The surface that this nanobody covered on the bacterial CRISPR-associated endoribonuclease Cas2 ran from a helix bearing arginines, across several strands, to loops that included an exposed phenylalanine. All structures described here were modeled, and the effects on binding are estimates that no experiment has tested.

Target sequence: MWMLVMFDLPVLEKAERKAASAFRNTLLDLGFEMSQFSVYLRFCTSQAQLDTLCKSVEQCLPEGGKVHVLQFTDKQYERTITYQGKSRQPSKKAPDQFDLF

Starting nanobody: EVQLVESGGGLVQPGRSLTLSCAASGFTVDDYDMGWYRQAPGKQRELVAAILDEDIYYADSVKGRFTISRDNAKNSIYLQMNSLRPEDTALYYCAARKESSFGRIYWGQGTQVTVSS

Here is the predicted structure of the unmutated complex.
Amino acid sequence: MWMLVMFDLPVLEKAERKAASAFRNTLLDLGFEMSQFSVYLRFCTSQAQLDTLCKSVEQCLPEGGKVHVLQFTDKQYERTITYQGKSRQPSKKAPDQFDLF
Amino acid sequence: EVQLVESGGGLVQPGRSLTLSCAASGFTVDDYDMGWYRQAPGKQRELVAAILDEDIYYADSVKGRFTISRDNAKNSIYLQMNSLRPEDTALYYCAARKESSFGRIYWGQGTQVTVSS
């Protein structure tokens, strides 16, 4: 199973920048990898692990902005179609498995 | 108009070093999430390194070999690439997105890095 966290956070004030940084670092500490700017991805071995991680993310949410937490089966993740501009990119399960972006 | 212009790519032997540069215009680099992506032939574009406010991120494949830096006075970012390997061969892109947002990513045209003997 796969878990994807993507966000749009306010960073106008210094406190907001610090909160955004703390959230990003918490995601990294939970074993997420940055797939692209503001998009973090993690493999989960079970639904139970995913549910535990989702609760952990909820407990560290910044006060402002918007955070999406998406869940995928391995089959759904593998069916990801990637475009760069109008060009469809090859789908590989090699080291570049972050092909949602 | 937002522009990103990469430079510093080339052909080098394995174990050598290169420094990539990205000059930004139309915005201030310290207000944006800035980074380097790369795309090898037949592969998807992947994030290599990023500067997010004061935080620095590296992909596992480049940790300890690559260093990203930002020069606010020159409105530029850099990628120091050491101990280059054939698998580092790719088109390298400078990228920018407004800080901590899920908005448009601005891309440069890319600079080619080729590592072969």

Residues are numbered sequentially along each chain, not by an antibody scheme. At the start, acidic residues from the binder's three CDR loops paired with target Arg17 and Arg24. Binder Asp33, Tyr37, Leu52, Ala95 and Arg97 surrounded target Phe37, while the framework reached target Thr82, Gln84, Gln89 and Pro90. Each design was made from the best design so far and compared with it.

The first design carried S101Y in CDR3, where the serine's backbone had hydrogen-bonded to target Ser38. The substitution was predicted to be strongly deleterious. The nanobody could no longer be placed reliably on the target, so its new contacts were unknown, but a large aromatic ring may not have fitted where the chains ran so close.

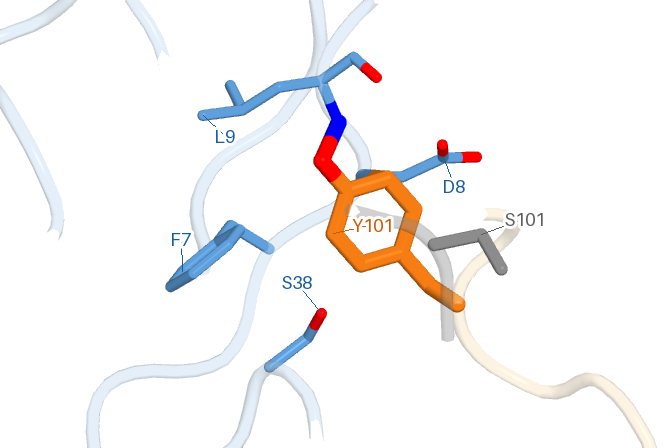
S101Y near target Phe7, Asp8, Leu9 and Ser38, with the old side chain gray, the new one orange and target residues blue. These views use one predicted model apiece and draw its polar contacts as dashes; the discussion ignores those that don't recur across predictions.

D33N/L52V/S101T made a conservative change in each CDR. Binder Asp33 had rested against target Phe37, and Ser101 had bonded to target Ser38. Leu52 had touched target Arg24, Met34 and Phe37, with its backbone also bonding to the arginine. This design was far inferior by the score. Its binding geometry was uncertain, and the loss could not be assigned to any one substitution.

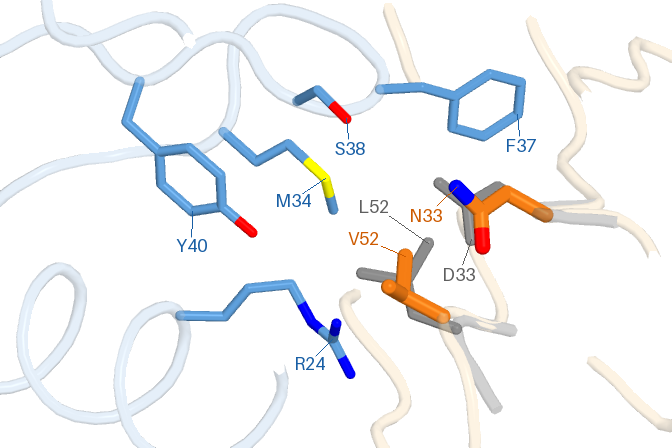
L52V and D33N, laid onto the earlier design's pose, near target Arg24, Met34, Phe37 and Ser38.

L52V was then tried alone, shortening the side chain that lay among target Arg24, Met34 and Phe37. It was predicted to be strongly deleterious, and no dependable complex emerged. Valine branches closer to the backbone than leucine and may have fitted poorly in this version of the interface.

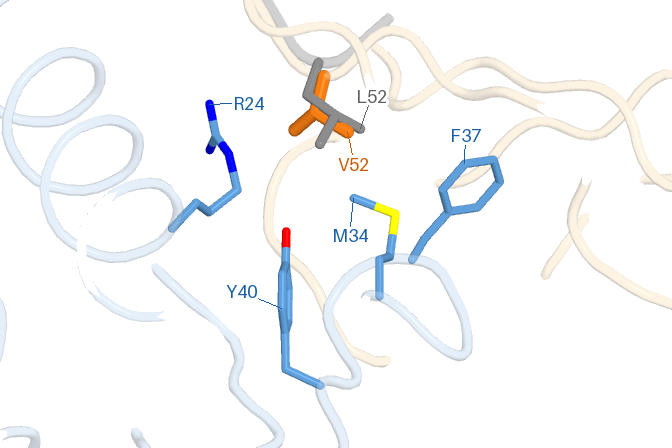
L52V beside target Arg24, Met34, Phe37 and Tyr40.

D33L replaced the CDR1 aspartate next to target Phe37 with a hydrophobic residue. By the score, the result was far inferior to the start. Leucine might seem a natural partner for a phenyl ring, and without a trustworthy model of the complex the contacts offered no explanation.

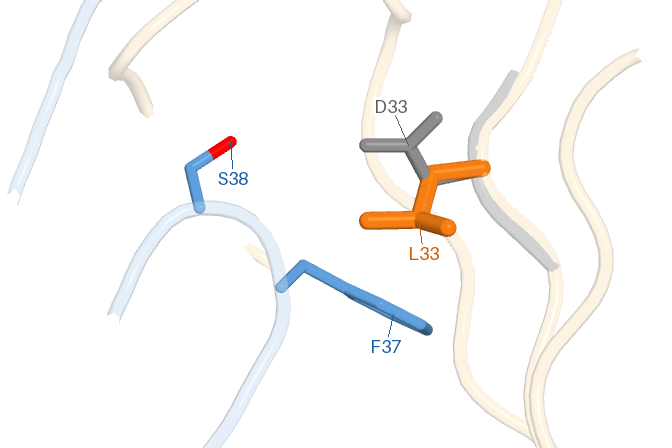
D33L, overlaid on the earlier design's pose, with target Phe37 and Ser38.

D33E/I56T/F102L lengthened that same aspartate, changed an isoleucine with no consistent target contact, and replaced the CDR3 phenylalanine that had leaned on target Met6 and Val39. The combination was predicted to be deleterious. The nanobody's placement was unresolved, as was the contribution of each substitution.

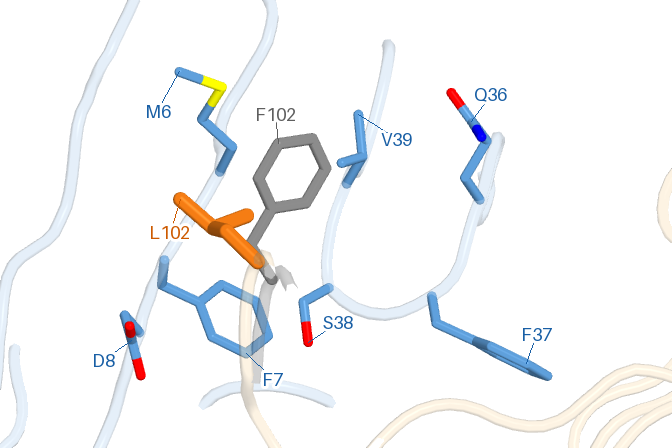
F102L among target residues including Met6, Phe7, Ser38 and Val39.

In D53S/E99K, both original residues had formed salt bridges with target Arg17, and Glu99 had also touched target Val11. The design proved far inferior by the score and gave no reliable binding arrangement. Removing negative charge while bringing a lysine near the arginine plausibly turned attraction into repulsion.

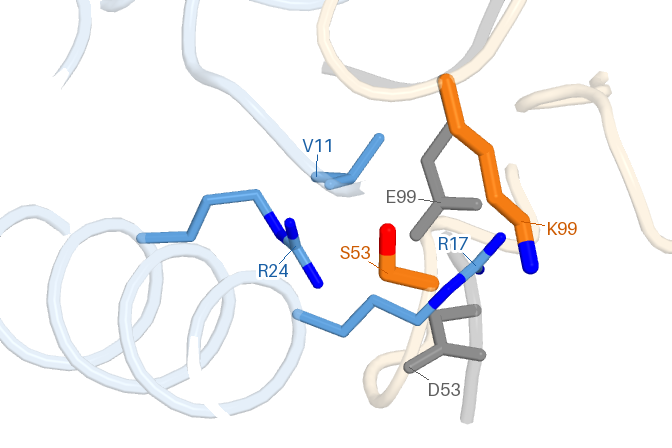
E99K and D53S, laid onto the earlier design's pose, with target Val11, Arg17 and Arg24.

L52A left only a methyl group where leucine had met target Arg24, Met34 and Phe37. The predicted effect was strongly deleterious, and the starting nanobody remained the best design so far. Uncompensated loss of packing was a possible cause, although the modeled complex was too uncertain to show it.

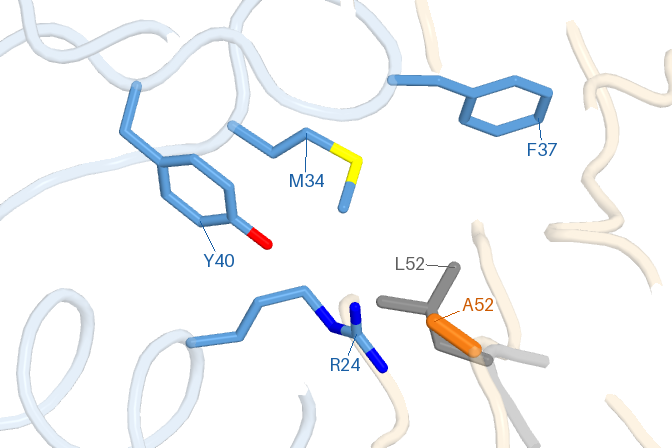
L52A beside target Arg24, Met34, Phe37 and Tyr40.

D30S/E99L replaced binder Asp30, which had only grazed target Arg17, and Glu99, which had paired with that arginine and touched target Val11. Together they were predicted to be beneficial, and both were carried forward. Ser30 remained marginal, while Leu99 lay against both Val11 and Arg17. The salt bridge from position 99 was therefore dispensable here. Leucine probably suited the valine and the hydrocarbon stretch of the arginine, though neither substitution was tested alone.

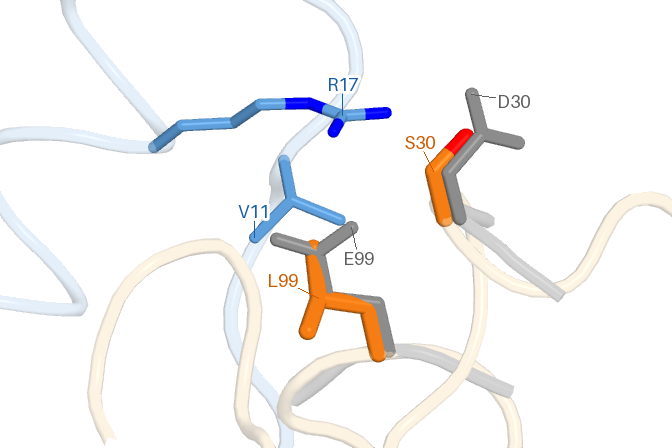
E99L and D30S with target Val11 and Arg17.

S30Q/M34F enlarged two CDR1 residues: Ser30, at the fringe of target Arg17, and the binder's own Met34, which had scarcely reached target Phe37. The score placed this design far below the best design so far. Neither new side chain gained a substantial contact, and binder Leu99 lost its packing against target Arg17. Position 34 usually points into a nanobody's core, so phenylalanine there may have displaced the surrounding loops.

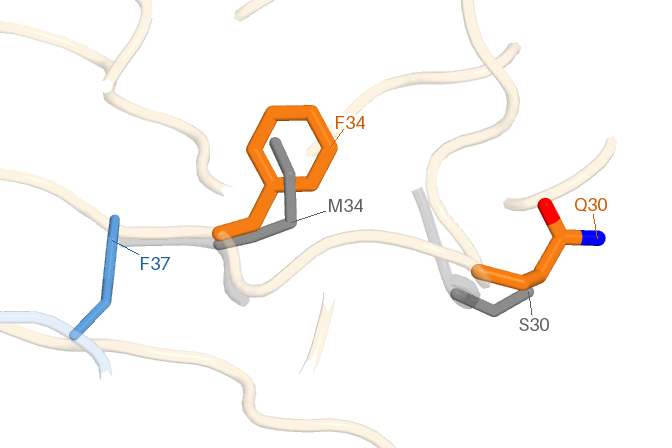
S30Q and M34F with target Phe37.

R97Q removed the charge from a CDR3 residue that had lain against target Phe37 and hydrogen-bonded to its backbone. The substitution was predicted to be beneficial and joined D30S/E99L in the best design so far. Gln97 kept the packing but not the hydrogen bond, while binder Tyr57 gained a bond to the backbone of target Met34. A smaller, neutral residue may have been easier to accommodate against a surface already carrying arginines.

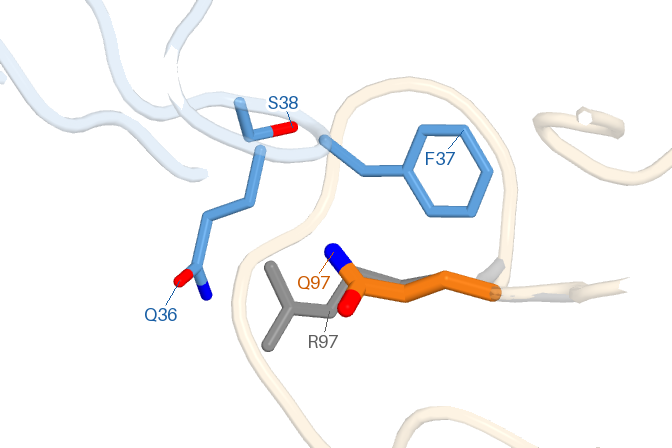
R97Q beside target Gln36, Phe37 and Ser38.

On this background, D33E/F102L changed the aspartate beside target Phe37 and the phenylalanine on target Met6 and Val39. The pair was inferior by the score. Glu33 still touched Phe37 and added a hydrogen bond to target Ser38. Leu102 met target Met6, Phe7, Asp8 and Ser38, with a bond from its backbone to Asp8. These added contacts did not explain the decline, although burying a longer charged side chain could have been costly.

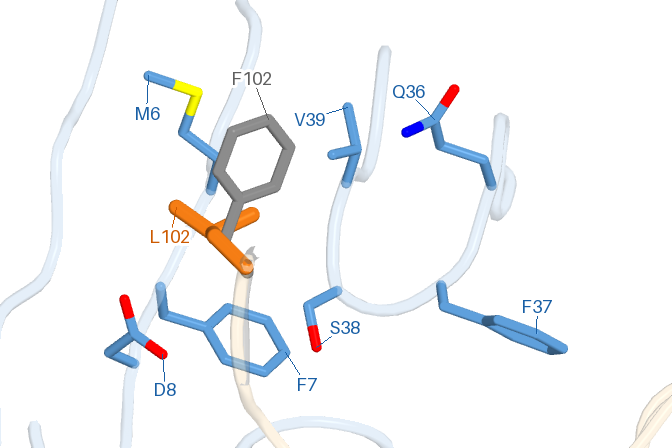
F102L with target residues including Met6, Phe7, Asp8 and Ser38.

D31N/L52I/D53N converted the aspartates that had formed salt bridges with target Arg17 into amides, and reshaped the leucine touching target Arg24, Met34 and Phe37. It was predicted to be strongly deleterious. Ile52 preserved the leucine's contacts, and both asparagines still hydrogen-bonded to Arg17, Asn53 to its backbone. Binder Asp55 gained a bond to target Asn25, but binder Tyr37 lost its contact with target Gln36 and its bond to the Phe37 backbone. Neutral hydrogen bonds were probably a poor replacement for charge pairing, although isoleucine may have contributed.

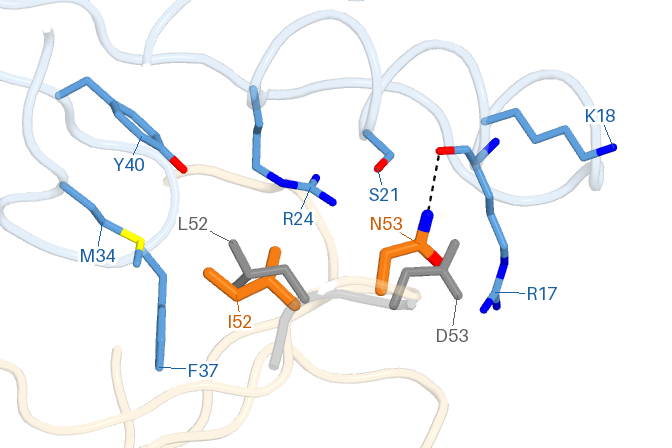
L52I and D53N near target Arg17, Ser21, Arg24, Met34 and Phe37.

D55Y/A96L put larger residues at binder Asp55, which had bonded to target Ser21 and paired with target Arg24, and at Ala96, which had only brushed target Phe37. The design was far inferior by the score, with no credible placement on the target. Either the loss of the carboxylate or crowding by the new side chains could have been responsible.

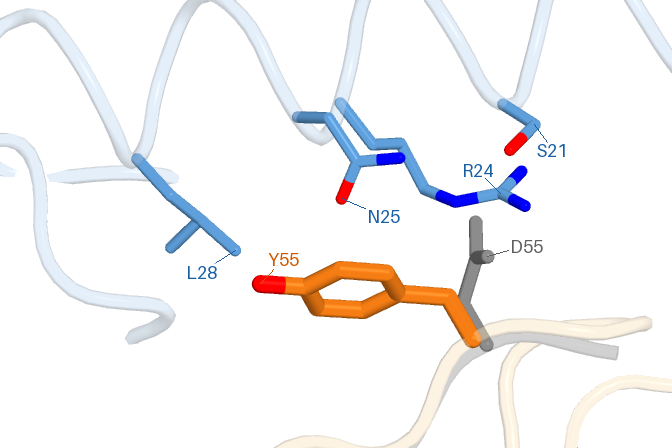
D55Y, overlaid on the earlier design's pose, with target Ser21, Arg24, Asn25 and Leu28.

L52V/Y57M/F102I altered the leucine at target Arg24, Met34 and Phe37, along with two aromatic residues. Binder Tyr57 had covered target Leu28 and Met34 and bonded to the latter's backbone, while Phe102 had touched target Met6 and Val39. A strongly deleterious effect was predicted. Val52 retained only packing against Arg24, Met57 kept its packing without the hydrogen bond, and Ile102 met target Met6 and Phe7. Binder Ser30, Asp55 and Gln97 gained hydrogen bonds, but framework Tyr37 and Gln39 lost theirs to target Phe37 and Gln84, respectively. Such scattered changes suggested an unfavorable shift of the whole nanobody.

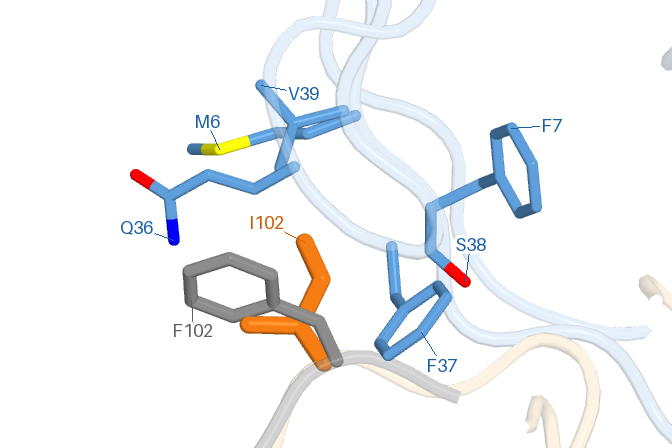
F102I among target residues including Met6, Phe7, Ser38 and Val39.

L52S/S100A/F102L again replaced the leucine at target Arg24, Met34 and Phe37 and the phenylalanine at target Met6 and Val39. It also removed the hydroxyl of binder Ser100, a residue that had bonded to target Arg24 and, backbone to backbone, to target Leu9. The design was superior by the score, and all three substitutions were kept.

Ser52 retained the packing and backbone bond to Arg24, while Ala100 kept only the bond to Leu9. Leu102 settled against target Met6, Phe7 and Ser38. Elsewhere, binder Ala50 reached target Phe37, and the Ser30 backbone bonded to target Arg17. Since valine and alanine at position 52 had each fared badly in the starting nanobody, small size alone was an unlikely explanation. Serine's polarity or the accompanying changes may have allowed repacking, with Ala50 taking over part of the leucine's role.

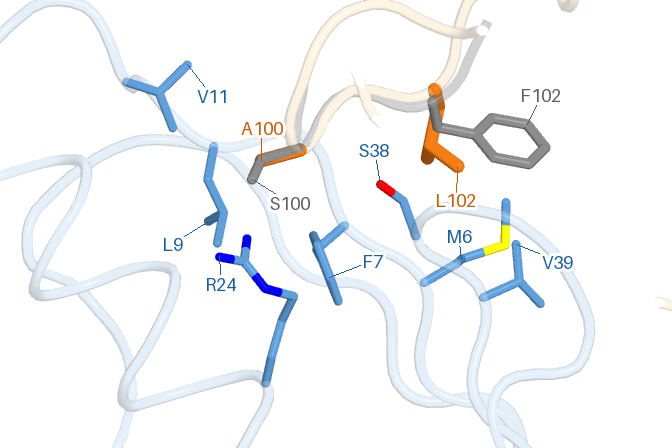
S100A and F102L near target Met6, Phe7, Leu9, Arg24 and Ser38.

S52E/A96G/L102Q changed the serine at target Arg24, the alanine just reaching target Phe37, and the leucine on target Met6, Phe7 and Ser38. It was predicted to be deleterious. Glu52 added a salt bridge to Arg24 and contact with target Met34, while Gly96 stayed peripheral. Gln102 touched Met6 and hydrogen-bonded to the target backbone at Phe7 and Ser38. The cost of stripping water from these polar groups, or the flexibility of glycine, may have outweighed the new bonds.

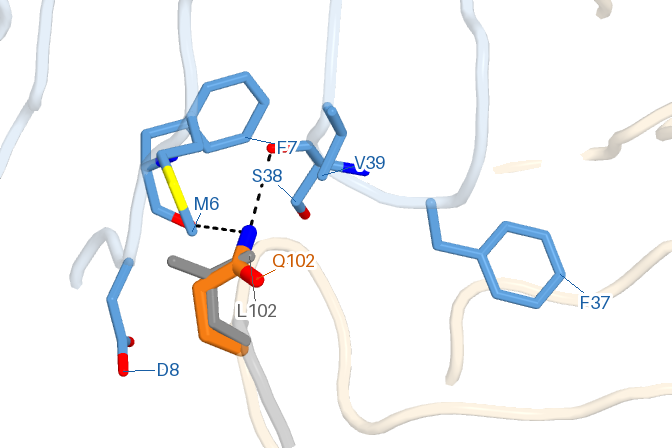
L102Q with target residues including Met6, Phe7, Asp8 and Ser38.

D55E added a methylene group to the aspartate that had nestled against target Ser21, hydrogen-bonded to it and to Asn25, and formed a salt bridge with Arg24. The result was far inferior by the score. Glu55 still touched Ser21 and Asn25 but made none of those polar interactions. Binder Asp53 and Tyr57 gained contacts with target Ser21 and Glu33, respectively, while target Phe37 lost its bond to binder Tyr37 and its packing with Ala50. With the charge unchanged, the likely problem was a carboxylate held too far out to fit the helix.

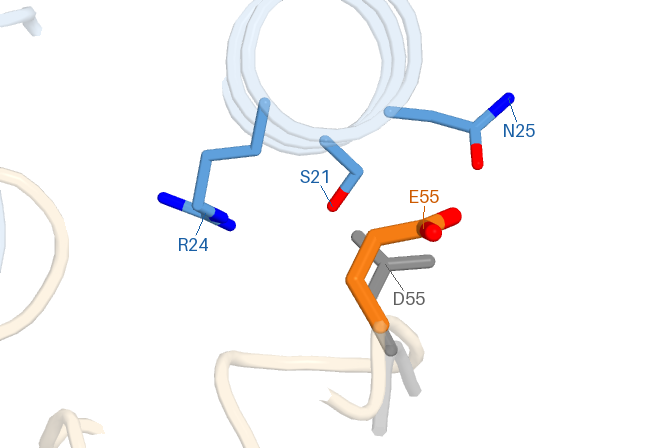
D55E beside target Ser21, Arg24 and Asn25.

The best design overall carried D30S/L52S/R97Q/E99L/S100A/F102L. It was far superior to the start by the score, and its interface was modeled with confidence.

Final nanobody: EVQLVESGGGLVQPGRSLTLSCAASGFTVSDYDMGWYRQAPGKQRELVAAISDEDIYYADSVKGRFTISRDNAKNSIYLQMNSLRPEDTALYYCAAQKLASLGRIYWGQGTQVTVSS

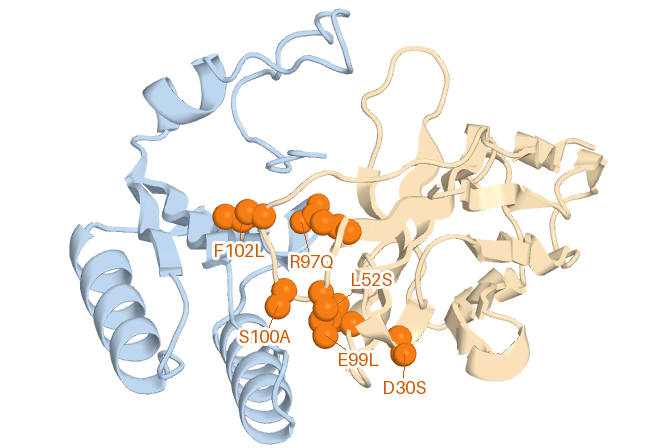
The whole final complex, with the target pale blue, the binder pale orange and the side chains that differ from the start as orange spheres.

Along the target helix, the predictions favored short acidic side chains: binder Asp31 and Asp53 facing target Arg17, and Asp55 fitted to target Ser21, Arg24 and Asn25. The evidence was clearest at position 55, where even glutamate fared poorly. Around target Phe37, the favored design used binder Asp33, Tyr37, Ala50, Ala95, Gln97 and Ile105, with neutral glutamine preferred over arginine at 97. Binder Leu47 and Tyr57 covered target Met34, and framework Gln39, Gln44 and Arg45 held the region from target Thr82 to Pro90.

In CDR3, the predictions favored leucine at 99 against target Val11, small residues at 100 and 101 whose backbones bonded to target Leu9 and Ser38, and leucine at 102 against target Met6 and Phe7. Binder Leu99 was supported only alongside Ser30, and Ser52, Ala100 and Leu102 only as a set. The changes to avoid were leucine at 33, tyrosine at 101, longer residues at 55, isolated trimming of Leu52 to valine or alanine, and combinations that removed the charge of Asp53 from beside target Arg17.